Researcher: The target is an RNA-binding S4 domain-containing protein, or possibly one domain of it, and the binder is an 88-residue helical miniprotein.

Target: MRLDKLLWYLRFAKTRSLAQTAIVSGHIRLNRRRVDRPAQRIAVGDILVLPVPQGIHVIEITALPGRRGPAAEASSCYRTLDAAQSNLIAADESPPAPSRTEDQEDRSS

Starting binder: PSFEERLRYYARRLKRLAERAKSKEELIRKMNEVIRRGFERESNLDLDIFFADMLVAIAYVRKGGSPKKAAEKIEKYAEEVIEEYRAQ

The predicted pose of the binder on its target:
Amino acid sequence: MRLDKLLWYLRFAKTRSLAQTAIVSGHIRLNRRRVDRPAQRIAVGDILVLPVPQGIHVIEITALPGRRGPAAEASSCYRTLDAAQSNLIAADESPPAPSRTEDQEDRSS
Amino acid sequence: PSFEERLRYYARRLKRLAERAKSKEELIRKMNEVIRRGFERESNLDLDIFFADMLVAIAYVRKGGSPKKAAEKIEKYAEEVIEEYRAQ
């Protein structure tokens, strides 16, 4: 699956274009290597390191999403491996906006 | 303690866990716990990159890699992170 679509479907970017911009900046790592191609192929078991304002966010891909669905569907496709937000992960039934770089839609707007 | 001293401490703990693990599942669980606590306790980007590299070593085991080879990867990855840090 393409990295730009993956980041968009997983809600790490609001749009596919913003995902592409984030990738091209060269601050995303895949399995210990920097990547900068939006078409980079991603498979189940891959580990992504995503930049966030306060450091990094580390995820393991556990399934490939078929669409940009609700936040709960998106989060079911990856396991968060950094412990910086472990309590937020444990209470994941709410749609919080942790210290990620993207803006997530809130239904109470 | 210095960045290298803290990194070597974590590398030694993780390598020992990988060498002593009785199963793949035990290795993954125990190493993930150390790494998760490391992310919580450390506010250092270079250590965070090392912890991310250790998660790649765990993924090697999940894909069928041997725990003993994972222990070797931990040591190698630690040395590579130190070398990269020193070059900056």
């Amino acid at each position: 699956m393409r990295l730009d679509k993956l980041l968009w479907y997983l809600r790490f970017a609001k749009t596919r274009s913003l995902a592409q911009t984030a990738i091209v900046s060269g601050h995303i790592r895949l399995n210990r290597r920097r990547v900068d191609r939006p078409a980079q192929r991603i498979a189940v078991g891959d580990i992504l390191v995503l930049p966030v304002p306060q450091g990094i966010h580390v995820i393991e891909i556990t399934a490939l999403p078929g669409r940009r669905g609700p936040a709960a569907e998106a989060s079911s496709c990856y396991r968060t491996l950094d412990a910086a937000q472990s309590n937020l992960i444990a209470a994941d039934e709410s749609p919080p906006a942790p210290s990620r770089t993207e803006d997530q839609e809130d239904r109470s707007s | 303690p210095s960045f290298e001293e803290r990194l070597r401490y974590y590398a030694r703990r993780l390598k020992r866990l990988a060498e002593r693990a009785k199963s793949k599942e035990e290795l993954i669980r125990k190493m993930n716990e150390v790494i998760r606590r490391g992310f919580e306790r450390e506010s250092n980007l270079d250590l965070d990159i090392f912890f991310a590299d250790m998660l790649v070593a765990i993924a090697y085991v999940r894909k069928g890699g041997s725990p003993k080879k994972a222990a070797e990867k931990i040591e190698k990855y630690a040395e590579e992170v130190i070398e990269e840090y020193r070059a900056q």

What is the site like?

Modeller: The target offers hydrophobic I47, I56, V58 and L81, with charged R29, R32, E60 and R79 around them. The binder meets it mainly with helix 3, helped by helices 2 and 4. All structures and binding effects here are computed, not measured.

Researcher: Binder L45 grazes target I56, and A59, in helix 3 too, rests against target I47. Does L45Y/A59V make the binder stickier?

Modeller: Yes, it is predicted to be much stickier, and becomes the baseline. Y45 sits firmly against target I56, while V59 keeps target I47. The pose shifts, adding contacts that include binder A52 with target V49 and a salt bridge from binder K63 to target E60. Larger side chains may fill the interface better, though neither mutation is isolated.

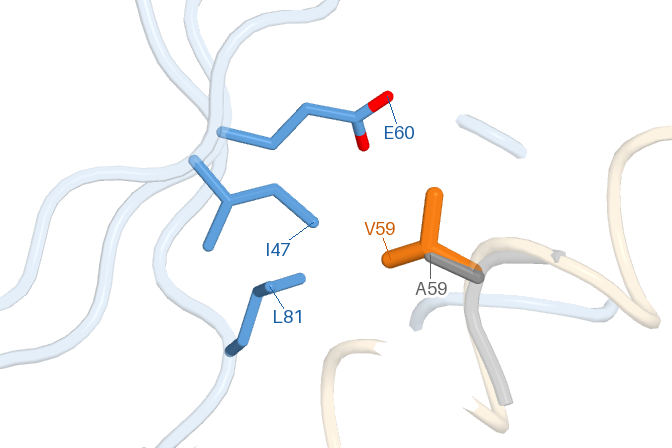
A59V near target I47, E60 and L81, old binder overlaid on the new pose, with the old side chain gray, the new orange and target residues blue. Dashes in these pictures mark polar contacts in a single prediction; the description keeps to bonds found in a majority of the models.

Researcher: I'm planning L55I/R62Q in helix 3. L55 touches target V58, L81 and D82, and R62 lies near the like-charged target R79. What happens to binding?

Modeller: Predicted binding drops sharply. I55 loses target D82, as does binder F39, and Q62 finds no lasting partner. Branching near the backbone may fit poorly at 55, and removing the apparent repulsion brings no net benefit.

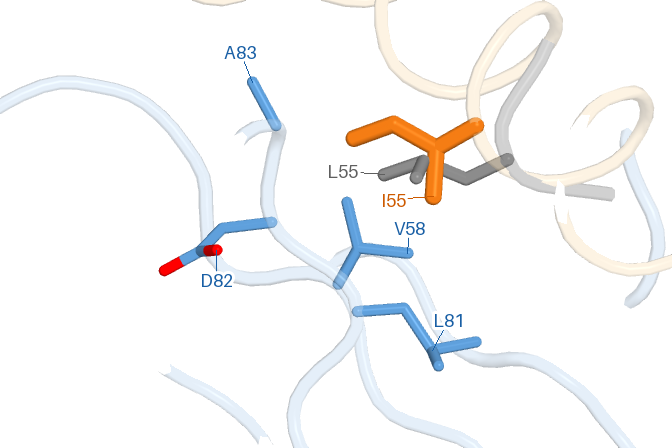
L55I beside target V58, L81, D82 and A83.

Researcher: Binder V56 touches target R32 and I47, and V59 touches target I47. Tag V56M/V59A: better, worse or tie.

Modeller: Worse, by prediction. M56 adds target N31, but A59 only brushes target I47 and E60. Shrinking 59 probably loosens hydrophobic packing, though the methionine may contribute.

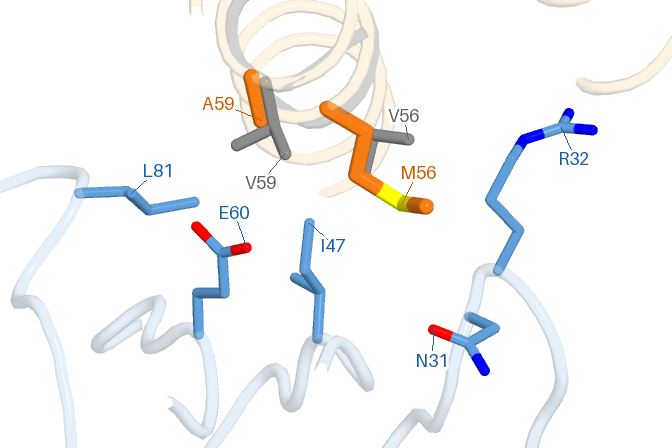
V56M and V59A with target N31, R32, I47, E60 and L81.

Researcher: Binder N32, in helix 2, just reaches target N87. Does N32K/V59A, again trimming the valine against target I47, make it stickier?

Modeller: No, less sticky in the model, with a different pose. K32 touches target L81 but brings positive charge near target R79, and A59 merely skims target G45. Both repulsion and lost packing could hurt.

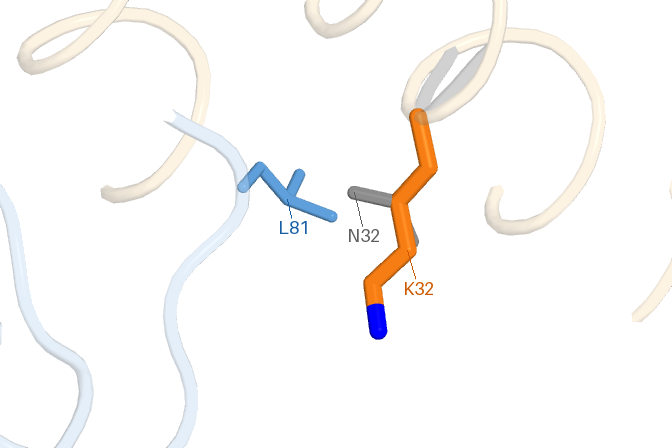
N32K near target L81, old binder overlaid on the new pose.

Researcher: Binder I49 in helix 3 lies against target R29, and Y77 in helix 4 against target R32. What happens with I49L/Y77N?

Modeller: Expected binding falls steeply, and the binder cannot be placed reliably, so new contacts are unknown. Asparagine lacks the ring that can cover an arginine side chain, but the reshaped residue 49 could matter too.

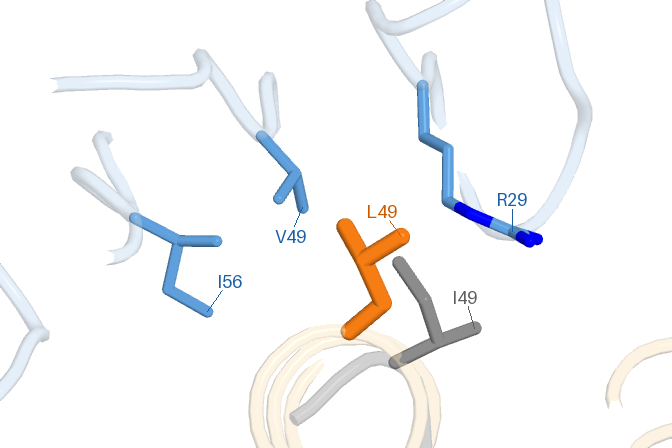
I49L with target R29, V49 and I56.

Researcher: Binder I28 in helix 2 has no regular target partner, and D48 in helix 3 touches target I56. How would you tag I28V/D48Y?

Modeller: Predicted worse. V28 stays off the target, while Y48 touches target G55 and I56. The pose moves and binder E84 loses a salt bridge to target R34, so the ring may cost more elsewhere than it gains locally.

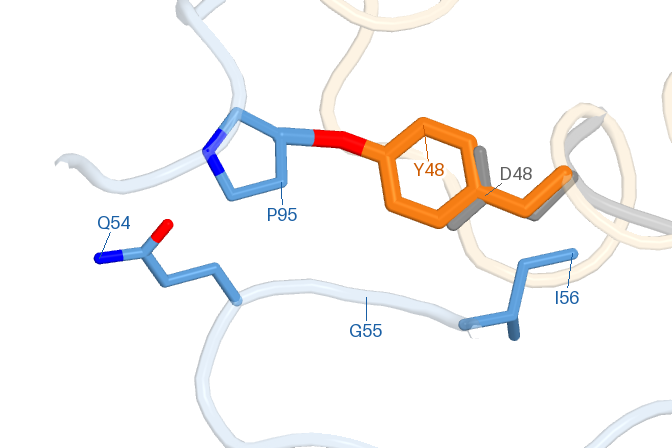
D48Y with target Q54, G55, I56 and P95, old binder overlaid on the new pose.

Researcher: Binder R62 is near target R79, and E80 in helix 4 pairs with target R32. Is R62H/E80D stickier?

Modeller: No, it is modelled as less sticky. D80 keeps the salt bridge and H62 meets target I89 and E93, but binder A52 leaves target V49. Either the shorter acid or the histidine might pull the binder out of position.

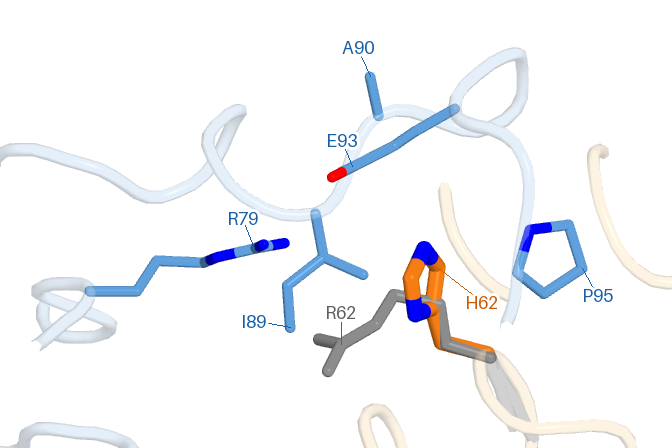
R62H with target R79, I89, A90, E93 and P95, old binder overlaid on the new pose.

Researcher: Suppose I introduce N32S/D48V, where N32 grazes target N87 and D48 touches target I56. What happens?

Modeller: Computed binding decreases greatly. S32 has no stable contact, and V48 keeps target I56. Binder D53 gains a salt bridge to target R29, but the shifted helix 3 loses target V49, D82 and the salt bridge to target E60. Valine may seat this helix less well than aspartate.

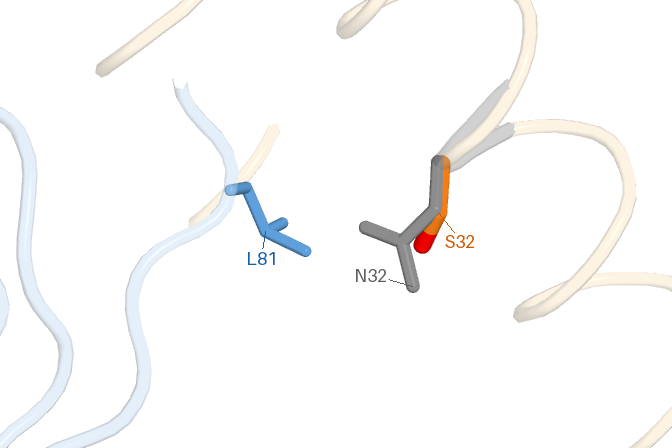
N32S near target L81, old binder overlaid on the new pose.

Researcher: Tag I28K/R62M. Binder I28 is out of contact, and R62 neighbours target R79.

Modeller: Far worse, as predicted. Neither new residue holds onto the target, and binder A52 slips off target V49. Removing the like charge again fails to help, and the contacts leave the size of the loss unexplained.

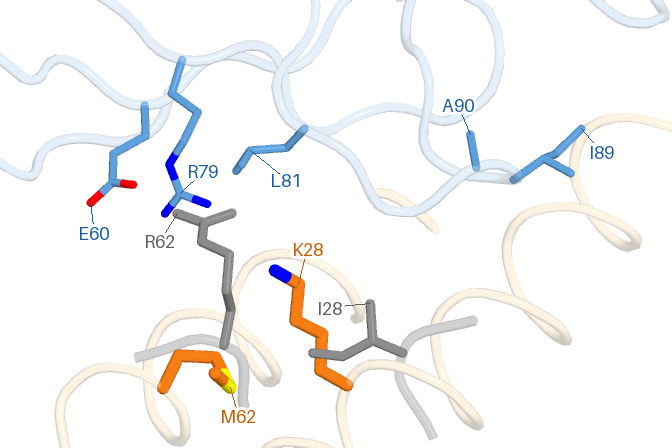
R62M and I28K with target E60, R79, L81, I89 and A90.

Researcher: Binder D48 touches target I56, and D53 in helix 3 both lies against target R32 and forms a salt bridge with it. Does D48Y/D53E add stickiness?

Modeller: No, it is expected to be far less sticky, with no trustworthy placement. Glutamate keeps the charge but reaches farther, perhaps spoiling the pairing. Y48 also appeared in an earlier losing variant, so the blame may be shared.

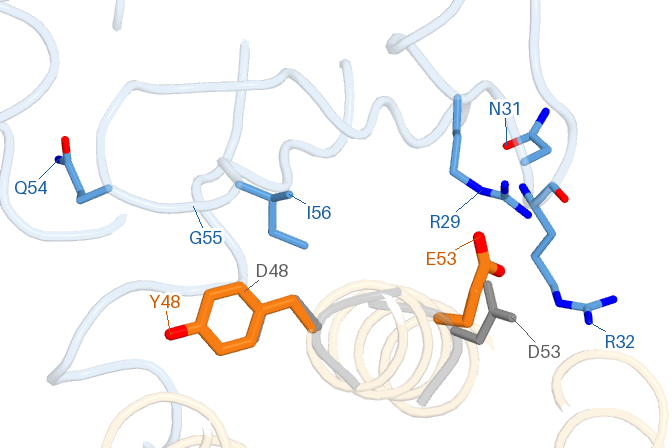
D53E and D48Y with target R29, N31, R32, Q54, G55 and I56, variant overlaid on the earlier design's pose.

Researcher: Binder F39 in helix 2 touches target I56 and D82, and V56 touches target R32 and I47. What does F39M/V56I do to binding?

Modeller: Predicted binding increases, making this the baseline, with Y45 and V59 retained. In a shifted pose, M39 keeps target I56 but not D82, and the binder's new I56 keeps both partners. Flexible methionine and isoleucine's extra carbon may give a closer fit, but their effects cannot be separated.

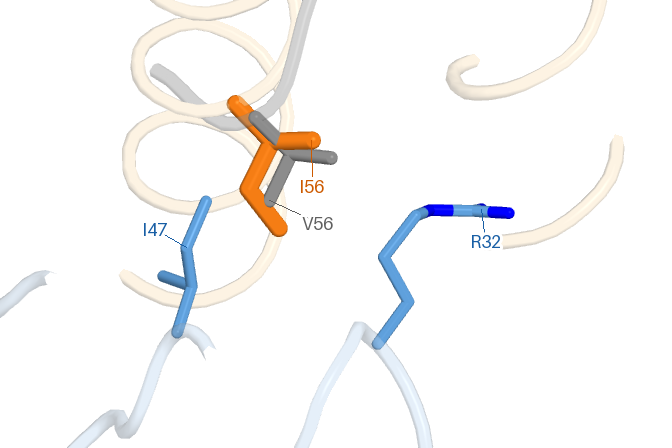
V56I beside target R32 and I47.

Researcher: Binder N32 now brushes target L81, and D48 still touches target I56. What tag for N32L/D48V?

Modeller: Much worse in the prediction. L32 reaches target A83, L88 and I89, and V48 keeps target I56. However, binder M39, A52 and L55 lose target I56, V49 and D82 respectively. Leucine may draw the binder toward a competing patch, though the last two losses also accompanied V48 before.

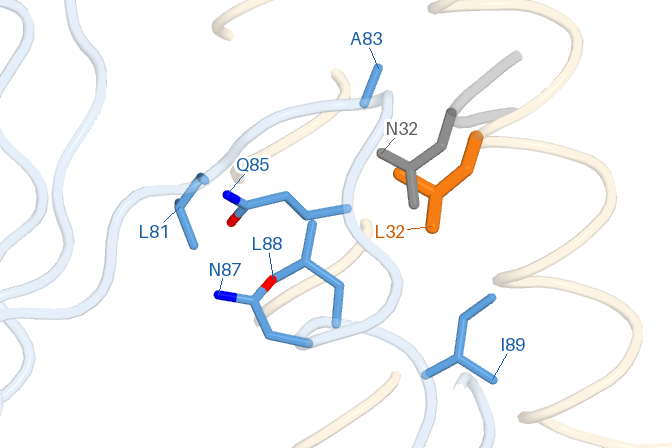
N32L with target L81, A83, Q85, N87, L88 and I89.

Researcher: Is D48N/R62K stickier? It conservatively replaces the binder residues beside target I56 and R79.

Modeller: No, predicted stickiness declines. N48 keeps target I56, while K62 makes no persistent contact. Lysine retains the charge, so arginine's reach or hydrogen bonding may matter, but that is tentative.

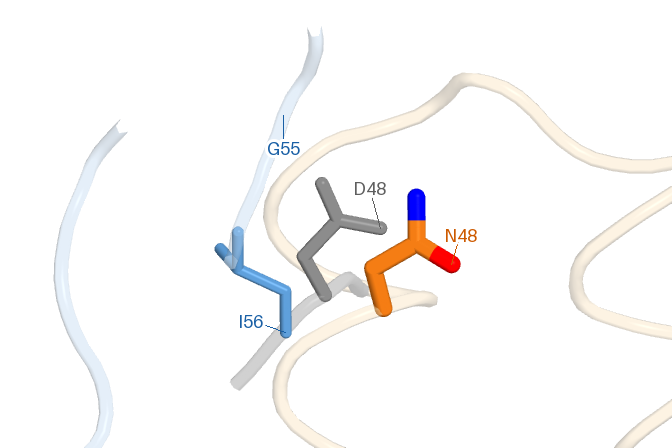
D48N beside target G55 and I56.

Researcher: I'm planning L55Y/A57V in helix 3. L55 touches target V58, L81 and D82, while A57 has no target partner. What happens?

Modeller: Modelled binding stays about level, so the baseline stands. Y55 keeps all three partners, and V57 has none. Binder I56 gains target N31 and binder R62 pairs with target E60, without net benefit. There seems to be room for a ring at 55.

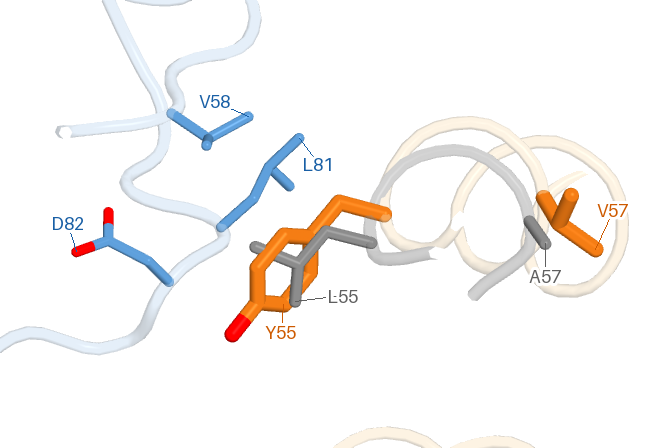
L55Y and A57V with target V58, L81 and D82.

Researcher: Tag I28K/D48N, with binder I28 off the target and D48 against target I56.

Modeller: A predicted tie, leaving the baseline unchanged. K28 stays clear and N48 keeps its contact, while binder M39 gains target D82 and binder R62 pairs with target E60. Both mutations seem tolerated, which points toward position 62 in the I28K/R62M and D48N/R62K losses.

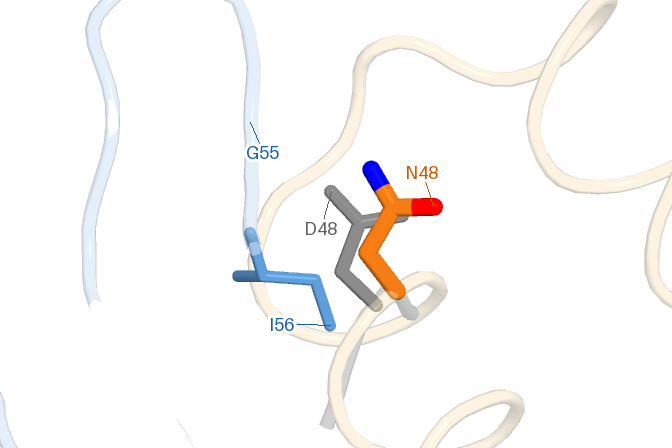
D48N near target G55 and I56.

Researcher: Binder V59 touches target I47 and L81, and E84 in helix 4 forms a salt bridge with target R29. Does V59L/E84R make it stickier?

Modeller: No, it is computed to be much less sticky. L59 keeps target I47 but trades L81 for E60, and R84 faces target R29 with the same charge. Turning attraction into repulsion is a likely cause, though leucine may also fit poorly.

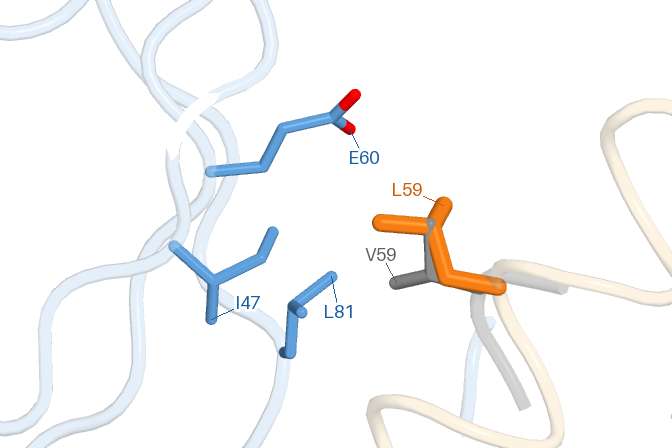
V59L with target I47, E60 and L81.

Researcher: What happens with I28H/Y45T? Binder I28 makes no lasting contact, and Y45 rests against target I56.

Modeller: Predicted binding decreases. Neither H28 nor T45 holds a target contact, although binder R62 pairs with target E60. Threonine is probably too short to replace the ring's packing.

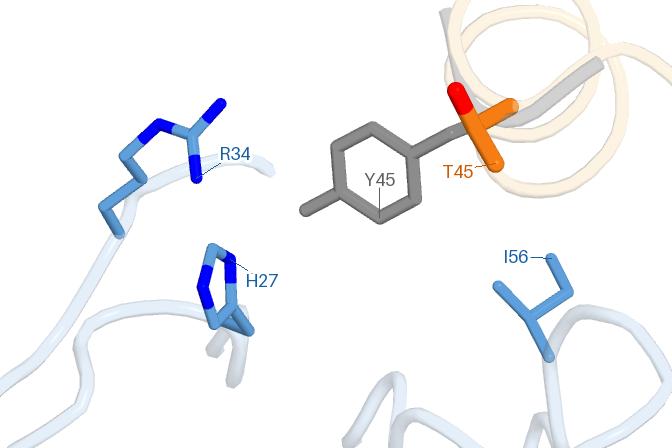
Y45T with target H27, R34 and I56.

Researcher: Which design comes out best overall?

Modeller: The one carrying F39M/L45Y/V56I/A59V. It is predicted to bind far better than the start, with a confidently modelled interface.

Its sequence: PSFEERLRYYARRLKRLAERAKSKEELIRKMNEVIRRGMERESNYDLDIFFADMLIAIVYVRKGGSPKKAAEKIEKYAEEVIEEYRAQ

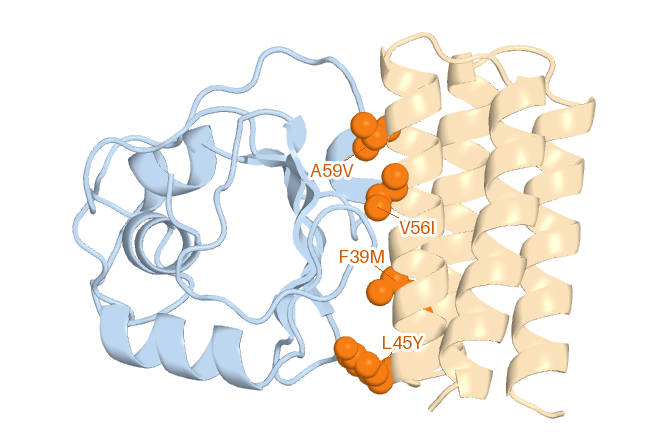
The final complex, target pale blue and binder pale orange, with side chains that differ from the start as orange spheres.

Researcher: What does this target want from a binder?

Modeller: The predictions favor a closely fitted hydrophobic centre, although paired mutations leave individual roles inferred. Binder M39 and aromatic Y45 cover target I56, small A52 meets target V49, and leucine or tyrosine at 55 covers target V58 and L81. Binder I56 and V59 supply branched side chains against target I47.

Around that, they favor complementary charges: binder D53 and E80 for target R32, binder E84 for target R29, and binder K63 for target E60. Binder Y77 and I49 lie against those two arginines. They also favor keeping binder N32, a small polar aspartate or asparagine at 48, and R62, despite its proximity to target R79.

By these predictions, avoid shrinking binder 45 or 59, putting valine or tyrosine at 48, isoleucine at 55 or positive charge at 84, and changing the length of the acids facing target R32.